# Fitting a nanobody to a DnaA N-terminal domain-containing protein

The starting design is a 126-residue nanobody set against helices of its target, a DnaA N-terminal domain-containing protein from Gemmatimonadota. All structures and binding effects here are computed, and none is measured.

Target sequence: MTMIPTRWRTLVHDQLESAQRRAQQAERHLADDDGGRALQEAYPAVVAGATIRVWIESPPWQHVMTPEAMHRRVQENLPSLFAALAGMDVQQVLTSPWRTTDARKYVVEARGFIDATAELTAPWLAQK

Starting design: QVQLVESGGGLVQAGDSLRLSCAASGRTSSIYIMAWFRQAPGKEREFVAAINTRAFFTYYADSVRGRFTISKDNAKNTVNLRMNSLKSEDTAIYYCAAYESGFYFPEDLGNAEGYWGQGTQVTVSS

The predicted pose of the binder on its target:
């Protein structure tokens, strides 16, 4: 049986949509030559997407995880550029000045990651 | 201990925008959820919006969805509530709250111990 409770289906849908909006805002910040703000939008989007991917593997209504275990699983699901950031002082990195050319790689990876997460999530959410 | 200070309230006209800020200080590394509640005179305090500081999930009451945006400013360790298209029914004291427990749904916040600010008044005139 693969039924997903309605409140969890709604939550996942809403958070995926929010992550997509953040990725779009990151692209707009690149267009405005603001690499720092682009990264500040892209990182939360990627973390939200990684969290959803963990839930596909271990649905939270079936598998209770400690906050520490969830954090580790999320880190393991980050795409490669963002995983490298997670090994650093992330708050300091995200608040540093970023050239647009450097930030573009991260924004491109974030958008691809969120798009792929949406594709992965759609059949999972459609299950009845 | 965690201390929360709200700012940005004021008197505005219907249709205007306001931005509320909540600055957190103290032992903030343990905070999972930051939220905004509001209380109008003669009414119970009600949930407005929340952000999970780890997953960056955002949550909104139906009455504010689409008009309000909650965000975290990593540089200032603050949580902001941008309120657009304000209505007279948005008039209330707005409180910032912070929770050390992780929750997936706003209705679960009622059973959790939280830290609270003193509130900031928002008044929306017609």
């Amino acid at each position: 049986m693969t039924m997903i409770p309605t409140r969890w289906r709604t939550l996942v849908h809403d958070q995926l949509e929010s992550a997509q909006r953040r990725a779009q805002q990151a692209e707009r910040h690149l267009a405005d030559d603001d690499g720092g703000r682009a990264l500040q939008e892209a990182y939360p989007a990627v973390v939200a997407g990684a969290t959803i991917r963990v839930w596909i593997e271990s649905p939270p209504w079936q598998h209770v995880m400690t906050p520490e275990a969830m954090h580790r699983r999320v880190q393991e699901n980050l795409p490669s550029l963002f995983a490298a950031l997670a090994g650093m002082d992330v708050q300091q990195v995200l608040t540093s000045p970023w050239r647009t050319t450097d930030a573009r790689k991260y924004v491109v990876e974030a958008r691809g990651f969120i798009d792929a997460t949406a594709e992965l999530t759609a059949p999972w959410l459609a299950q009845k | 201990q965690v201390q929360l200070v709200e700012s940005g309230g004021g008197l505005v006209q219907a249709g205007d925008s306001l931005r509320l800020s909540c600055a957190a200080s103290g032992r903030t590394s343990s905070i999972y959820i930051m939220a905004w509640f509001r209380q109008a005179p003669g009414k119970e305090r009600e949930f407005v919006a929340a952000i999970n500081t780890r997953a960056f999930f955002t949550y909104y009451a139906d009455s504010v969805r689409g008009r309000f945006t909650i965000s975290k400013d990593n540089a200032k360790n603050t949580v902001n509530l941008r309120m657009n298209s304000l209505k007279s029914e948005d008039t209330a004291i707005y409180y910032c709250a912070a929770y050390e427990s992780g929750f997936y749904f706003p209705e679960d916040l009622g059973n959790a111990e939280g830290y609270w600010g003193q509130g900031t008044q928002v008044t929306v005139s017609s």

Residues are numbered sequentially along each chain, not by an antibody scheme. In the binder's CDR2 loop, Ala55 rests on target Thr51, Phe56 on Tyr43, Pro44 and Val47, and Phe57 on Gln15, Ala48, Thr51 and Trp55. Binder Thr58 hydrogen-bonds through its backbone to target Gln15, and binder Tyr59 meets Leu11.

In CDR3, Tyr104 covers target Trp8 and Trp55, Phe105 covers Arg7, Trp8 and Leu11, and Glu107 forms a salt bridge with Arg7. CDR1's Tyr32 lies against target Pro67, while framework Asn74 and Ala75 reach target Gln91 and Thr95.

Each replacement is made in the binder, and each variant is compared with the current lead, initially the starting design.

## Variant 1

Q: What follows from p.Arg54Ile and p.Ala55Leu in CDR2, with p.Phe103Gly and p.Ala112Lys in CDR3?

A: Computed binding goes up, and this variant becomes the current lead. Binder position 54 still grazes target Val47, position 55 still rests on Thr51, and neither CDR3 site makes steady contact. Binder Arg65 gains a salt bridge with target Asp14, while binder Tyr32 leaves Pro67. No single replacement can be credited.

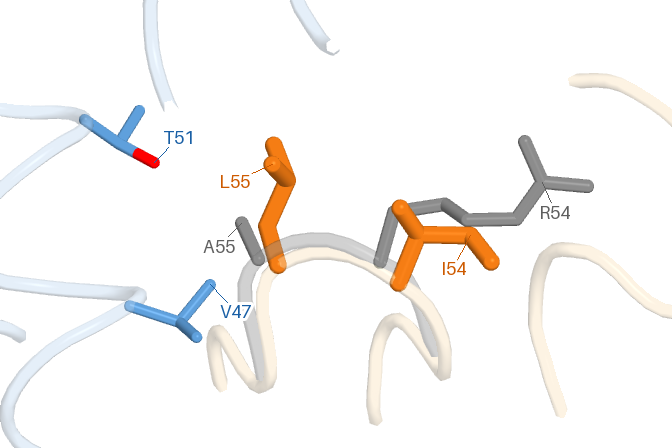
Replacements p.Ala55Leu and p.Arg54Ile beside target Val47 and Thr51, with old side chains gray, new ones orange and target residues blue. Throughout, dashed lines are the polar contacts of just the one model drawn; only those that persist from model to model count as bonds in the text.

## Variant 2

Q: How does p.Ile51Gln in CDR2 fare?

A: Predicted binding is about the same, so the lead keeps Ile51. Both side chains only brush target Arg22, suggesting that their polarity matters little to the interface.

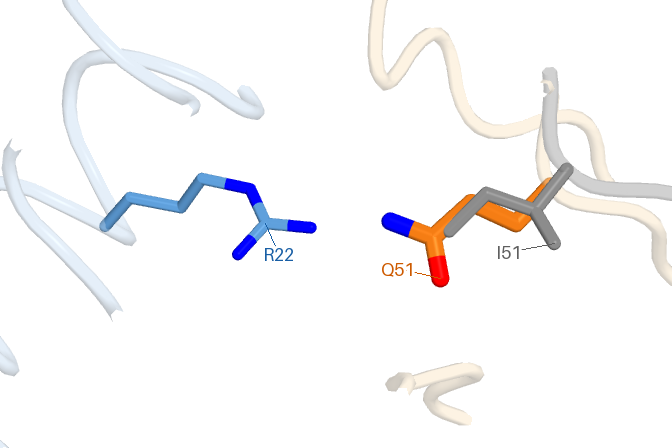
Replacement p.Ile51Gln near target Arg22.

## Variant 3

Q: What does p.Gly110Glu in CDR3 do?

A: The predicted effect is positive, and Glu110 joins the current lead. Neither residue touches the target steadily, but binder Ile54 now meets target His71, and binder Asp73 forms a salt bridge with Arg37. The benefit may be indirect, perhaps from restraining a flexible loop.

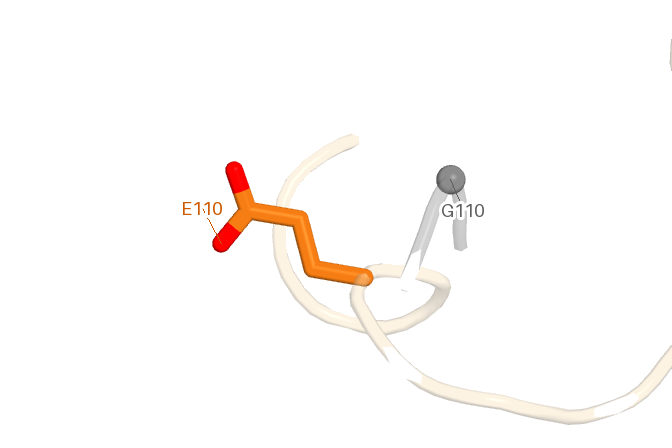
Replacement p.Gly110Glu, with the old binder overlaid on the new pose and no target residue near enough to draw.

## Variant 4

Q: What comes of p.Ile51Pro in CDR2?

A: This is a far poorer predicted binder, with no reliable pose, and it is dropped. Isoleucine only skims target Arg22 and glutamine is tolerated, so proline probably disturbs the backbone leading into the loop.

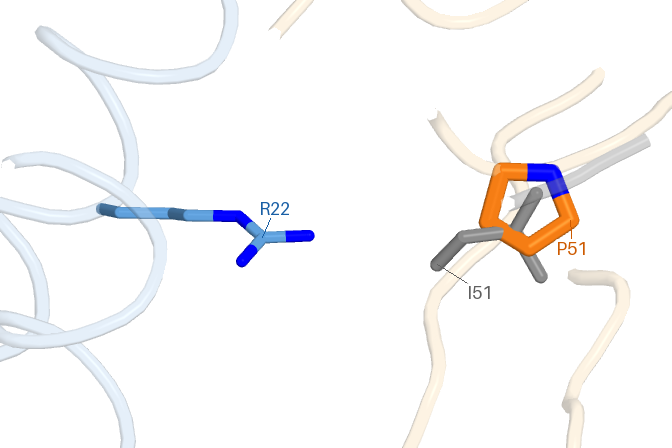
Replacement p.Ile51Pro near target Arg22, overlaid on the earlier design's pose.

## Variant 5

Q: How does p.Phe57Ile in CDR2 compare?

A: It is predicted to stabilize the complex greatly, and becomes the current lead. Isoleucine gives up target Leu11 but keeps Gln15, Ala48, Thr51 and Trp55. Binder Tyr32 now lies against target His71 and hydrogen-bonds to it, though binder Asp73 loses its salt bridge. A compact hydrophobic side chain may let the loops seat more closely than a ring does.

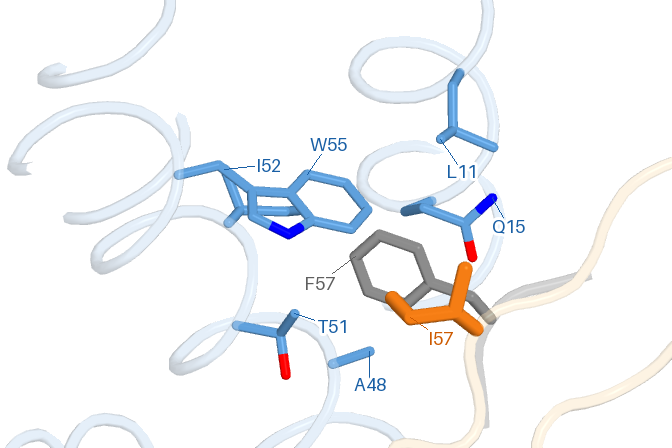
Replacement p.Phe57Ile among target Leu11, Gln15, Ala48, Thr51 and Trp55.

## Variant 6

Q: What is the effect of p.Tyr59Ala in CDR2?

A: Computed binding goes down, and Tyr59 stays. Both residues now make only glancing contact with target Leu11. Binder Tyr32 loses its hydrogen bond to target His71 and returns to Pro67, so the missing ring may have helped position the binder.

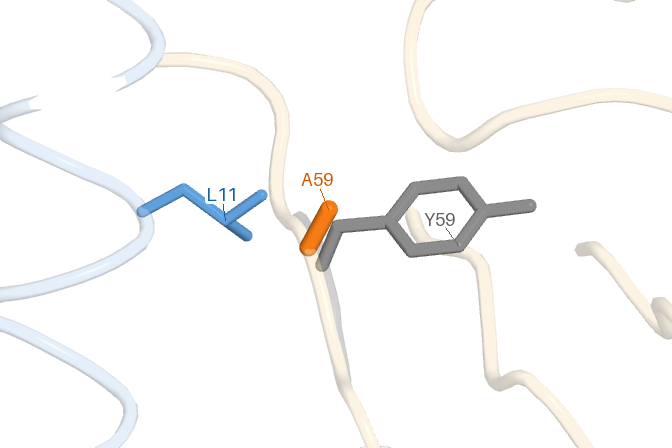
Replacement p.Tyr59Ala beside target Leu11.

## Variant 7

Q: What happens with p.Ile33Val in CDR1, plus p.Tyr99Phe, p.Phe105Leu and p.Lys112Glu in CDR3?

A: The predicted effect is strongly negative, and none is kept. Of these sites, only 105 steadily touches the target, where leucine holds Arg7 and Trp8 but loses Leu11. Binder Tyr104 also leaves Leu11, gaining Met70, and binder Tyr32 loses its hydrogen bond. Thinner coverage of Leu11 is a plausible cause, but no replacement is isolated.

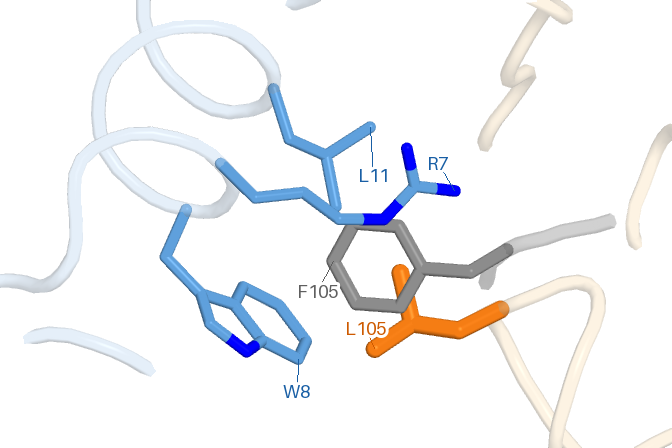
Replacement p.Phe105Leu beside target Arg7, Trp8 and Leu11.

## Variant 8

Q: How does p.Tyr104Arg in CDR3 turn out?

A: Computed binding goes down sharply, so the lead is unchanged. Arginine keeps target Trp8 and hydrogen-bonds to the Pro60 backbone, but abandons Leu11 and Trp55. Binder Tyr59 settles on Leu11, while binder Tyr32 and Ile54 leave His71. This hydrophobic patch seems to suit a flat ring better than a flexible, charged chain.

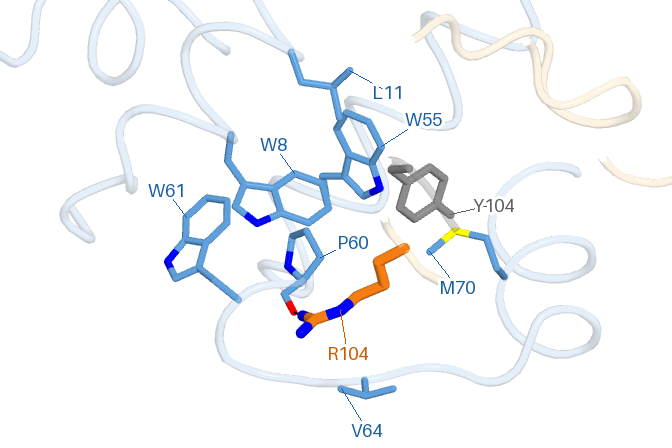
Replacement p.Tyr104Arg near target Trp8, Leu11, Trp55 and Pro60.

## Variant 9

Q: What does p.Tyr59Trp in CDR2 bring?

A: The predicted effect is neutral, and the lead retains Tyr59. Tryptophan, like tyrosine, just grazes target Leu11. Given the alanine result, a large ring seems useful here, though enlarging it adds nothing.

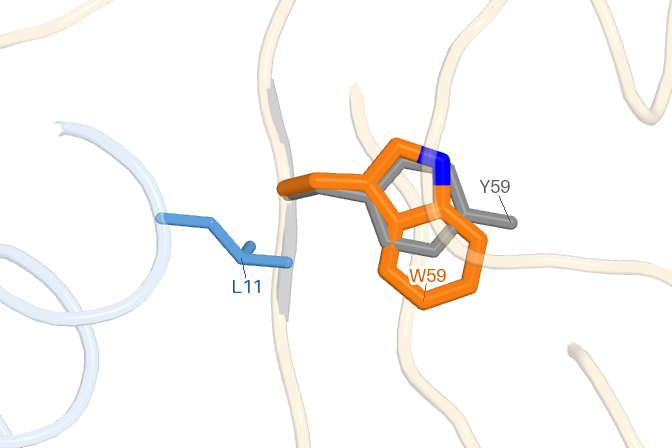
Replacement p.Tyr59Trp beside target Leu11.

## Variant 10

Q: What follows from p.Ile54Tyr, p.Phe56Met and p.Thr58Asp in CDR2, with p.Phe105Gln in CDR3?

A: The set is predicted to destabilize the complex severely and is discarded. No dependable pose emerges. It removes the rings covering target Tyr43 and Trp8, changes the contact with His71, and puts a charge where binder Thr58 hydrogen-bonds to Gln15. Any of these could contribute.

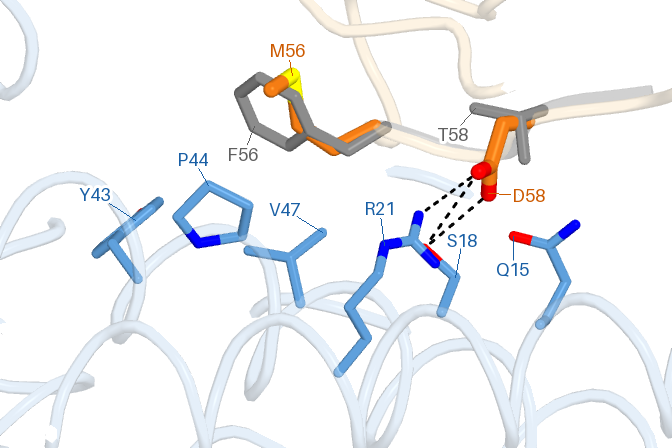
Replacements p.Phe56Met and p.Thr58Asp near target Gln15, Tyr43, Pro44 and Val47.

## Variant 11

Q: How do p.Leu55Met, p.Ile57Arg and p.Tyr59Val in CDR2 fare with p.Phe105Tyr in CDR3?

A: They give a much poorer predicted binder, whose placement is uncertain, and the lead stands. In the lead, Leu55 now rests on target His71 and Val74. Bringing a long, charged arginine to target Ala48 and Trp55 may be costly, but the other replacements could share the blame.

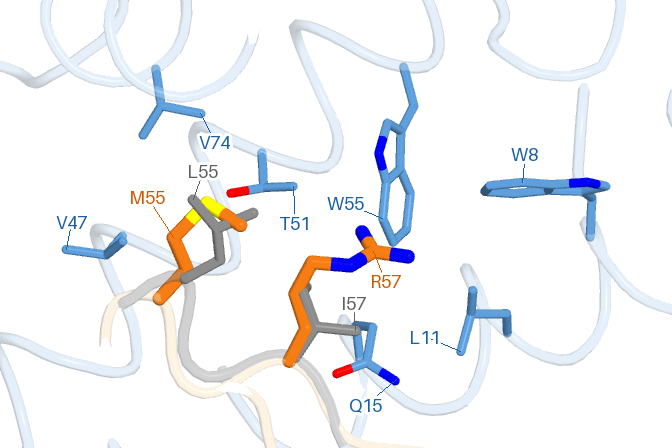
Replacements p.Ile57Arg and p.Leu55Met near target Gln15, Thr51, Trp55 and Val74, overlaid on the earlier design's pose.

## Variant 12

Q: What results from p.Tyr32Asn in CDR1, p.Leu55Pro and p.Ile57Glu in CDR2, and p.Tyr104Leu in CDR3?

A: Computed binding goes down steeply, and all are dropped. Without a trustworthy pose, new contacts cannot be read. The replaced residues cover target His71, Val74, Trp55 and Trp8, so lost hydrophobic packing across several loops is a likely explanation.

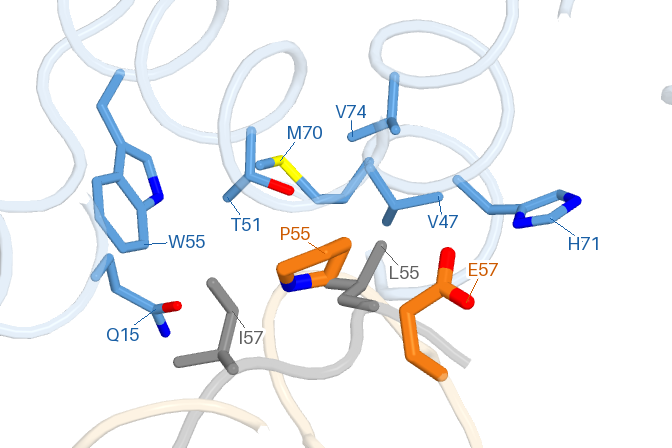
Replacements p.Leu55Pro and p.Ile57Glu near target Gln15, Thr51, Trp55, His71 and Val74.

## Variant 13

Q: What does p.Phe56Ile in CDR2 do?

A: Its predicted effect is strongly negative, so Phe56 remains. Isoleucine keeps target Pro44 and Val47 but misses Tyr43. Binder Tyr32 and Leu55 leave target His71, the former for Pro67 and the latter for Met70 and a backbone hydrogen bond with Thr51. Unlike position 57, this site appears to need a ring's reach.

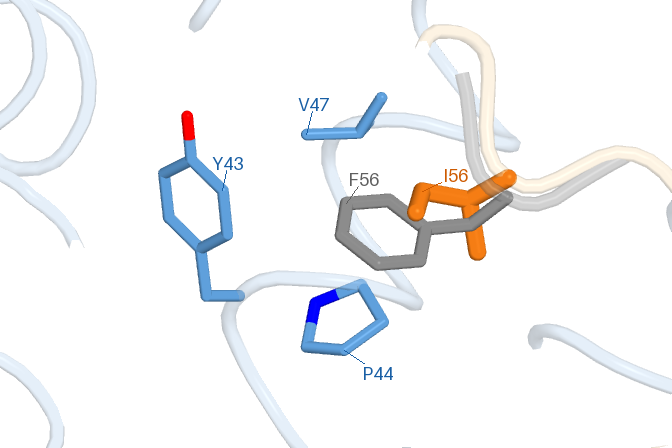
Replacement p.Phe56Ile beside target Tyr43, Pro44 and Val47.

## Variant 14

Q: How does p.Tyr104Met in CDR3 compare?

A: This far poorer predicted binder is set aside. Methionine makes no steady contact where tyrosine covers target Trp8, Leu11 and Trp55. The pose shifts, and binder Asn74 loses the lead's contact with target Leu94. Together with arginine, this suggests that aromatic shape matters beyond hydrophobicity.

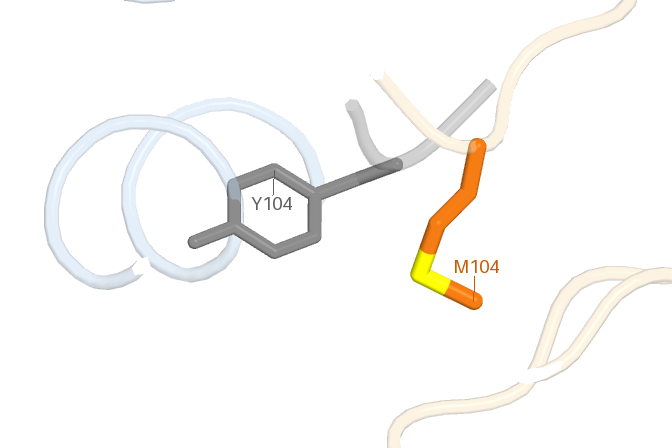
Replacement p.Tyr104Met, with the old binder overlaid on the new pose and no target residue near enough to draw.

## Variant 15

Q: What comes of p.Ile57His in CDR2?

A: Computed binding goes down a long way, and Ile57 stays. Histidine keeps target Gln15 and Trp55 but loses Ala48 and Thr51. Binder Thr58 loses its hydrogen bonding to Gln15, and binder Asn74 leaves Leu94. A polar ring apparently fits this largely nonpolar site badly.

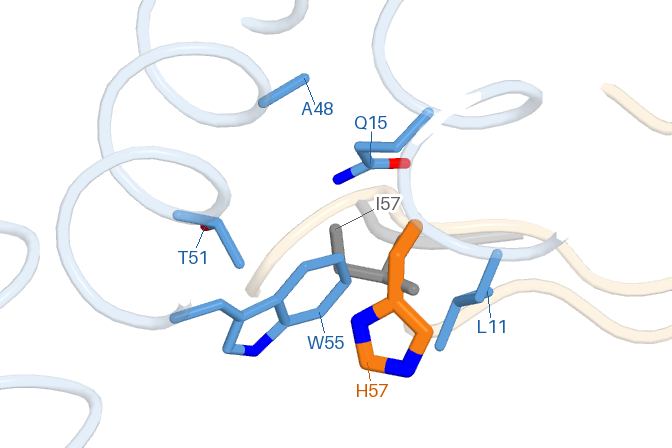
Replacement p.Ile57His among target Leu11, Gln15, Ala48, Thr51 and Trp55.

## Variant 16

Q: What happens with p.Ile54Leu, p.Leu55Tyr and p.Ile57Pro in CDR2, plus p.Tyr104Arg in CDR3?

A: They are predicted to destabilize the complex greatly, leaving no credible pose, and none is adopted. Arg104 is already very unfavorable alone. Proline and a bulkier residue facing target His71 and Val74 may also strain CDR2, but their effects cannot be separated.

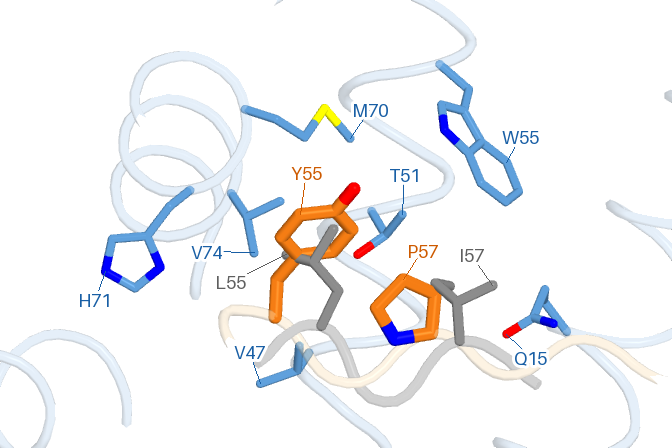
Replacements p.Leu55Tyr and p.Ile57Pro near target Gln15, Thr51, Trp55, His71 and Val74.

## Variant 17

Q: What is the effect of p.Glu107Thr in CDR3?

A: The variant is a much poorer predicted binder, so Glu107 is retained. Short, neutral threonine hardly reaches target Arg7, and the salt bridge disappears. Binder Tyr104 also leaves target Leu11, and binder Tyr32 loses its hydrogen bond. The charge pair probably helps anchor CDR3.

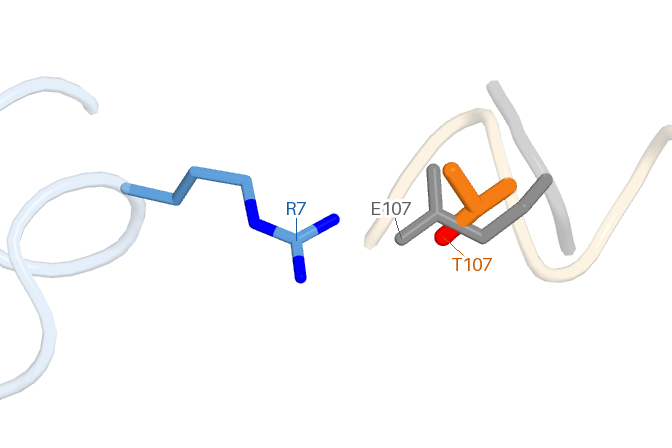
Replacement p.Glu107Thr beside target Arg7.

## Variant 18

Q: How does p.Tyr59Glu in CDR2 fare?

A: The predicted effect is severely negative, with no reliable pose, and Tyr59 stays. Losing such a light contact with target Leu11 does not explain this. Glutamate may add an unwelcome charge to the loss of the ring.

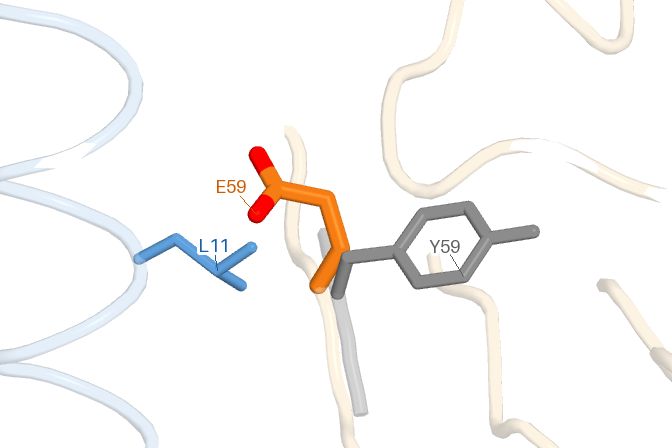
Replacement p.Tyr59Glu beside target Leu11.

## What the target wants

The best design overall is variant 5, a far better predicted binder than the start, with a confidently modelled interface. It carries p.Arg54Ile, p.Ala55Leu, p.Phe57Ile, p.Phe103Gly, p.Gly110Glu and p.Ala112Lys.

Final design: QVQLVESGGGLVQAGDSLRLSCAASGRTSSIYIMAWFRQAPGKEREFVAAINTILFITYYADSVRGRFTISKDNAKNTVNLRMNSLKSEDTAIYYCAAYESGGYFPEDLENKEGYWGQGTQVTVSS

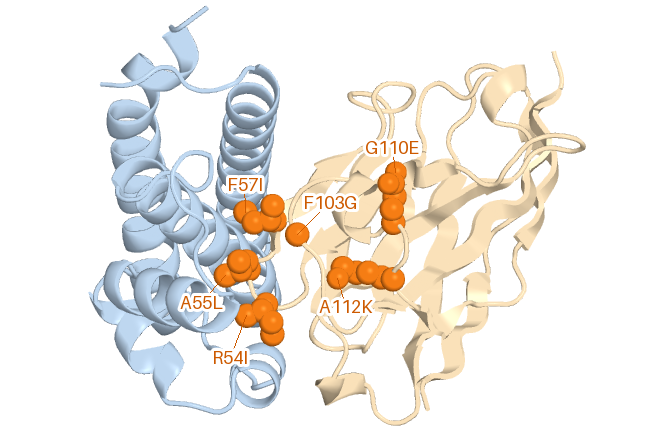
The final complex, with the target pale blue, the binder pale orange and side chains that differ from the start as orange spheres.

The predictions favor aromatic rings at binder position 56, against target Tyr43, Pro44 and Val47, and at 104, against Trp8, Leu11 and Trp55. They favor compact, hydrophobic isoleucine at 57, against target Ala48, Thr51 and Trp55, and glutamate at 107, paired with Arg7. Binder position 59 prefers a large ring despite its light contact, and glutamate at 110 seems to help indirectly.

Other binder contacts are never tested alone: Phe105 on target Arg7, Trp8 and Leu11; Tyr32, Ile54 and Leu55 around His71; Thr58 hydrogen-bonded to Gln15; Arg65 paired with Asp14; and Asn74 on Leu94.

The predictions argue against giving up the rings at binder positions 56 and 104, placing histidine at 57, alanine or glutamate at 59 or proline at 51, and removing the charge at 107.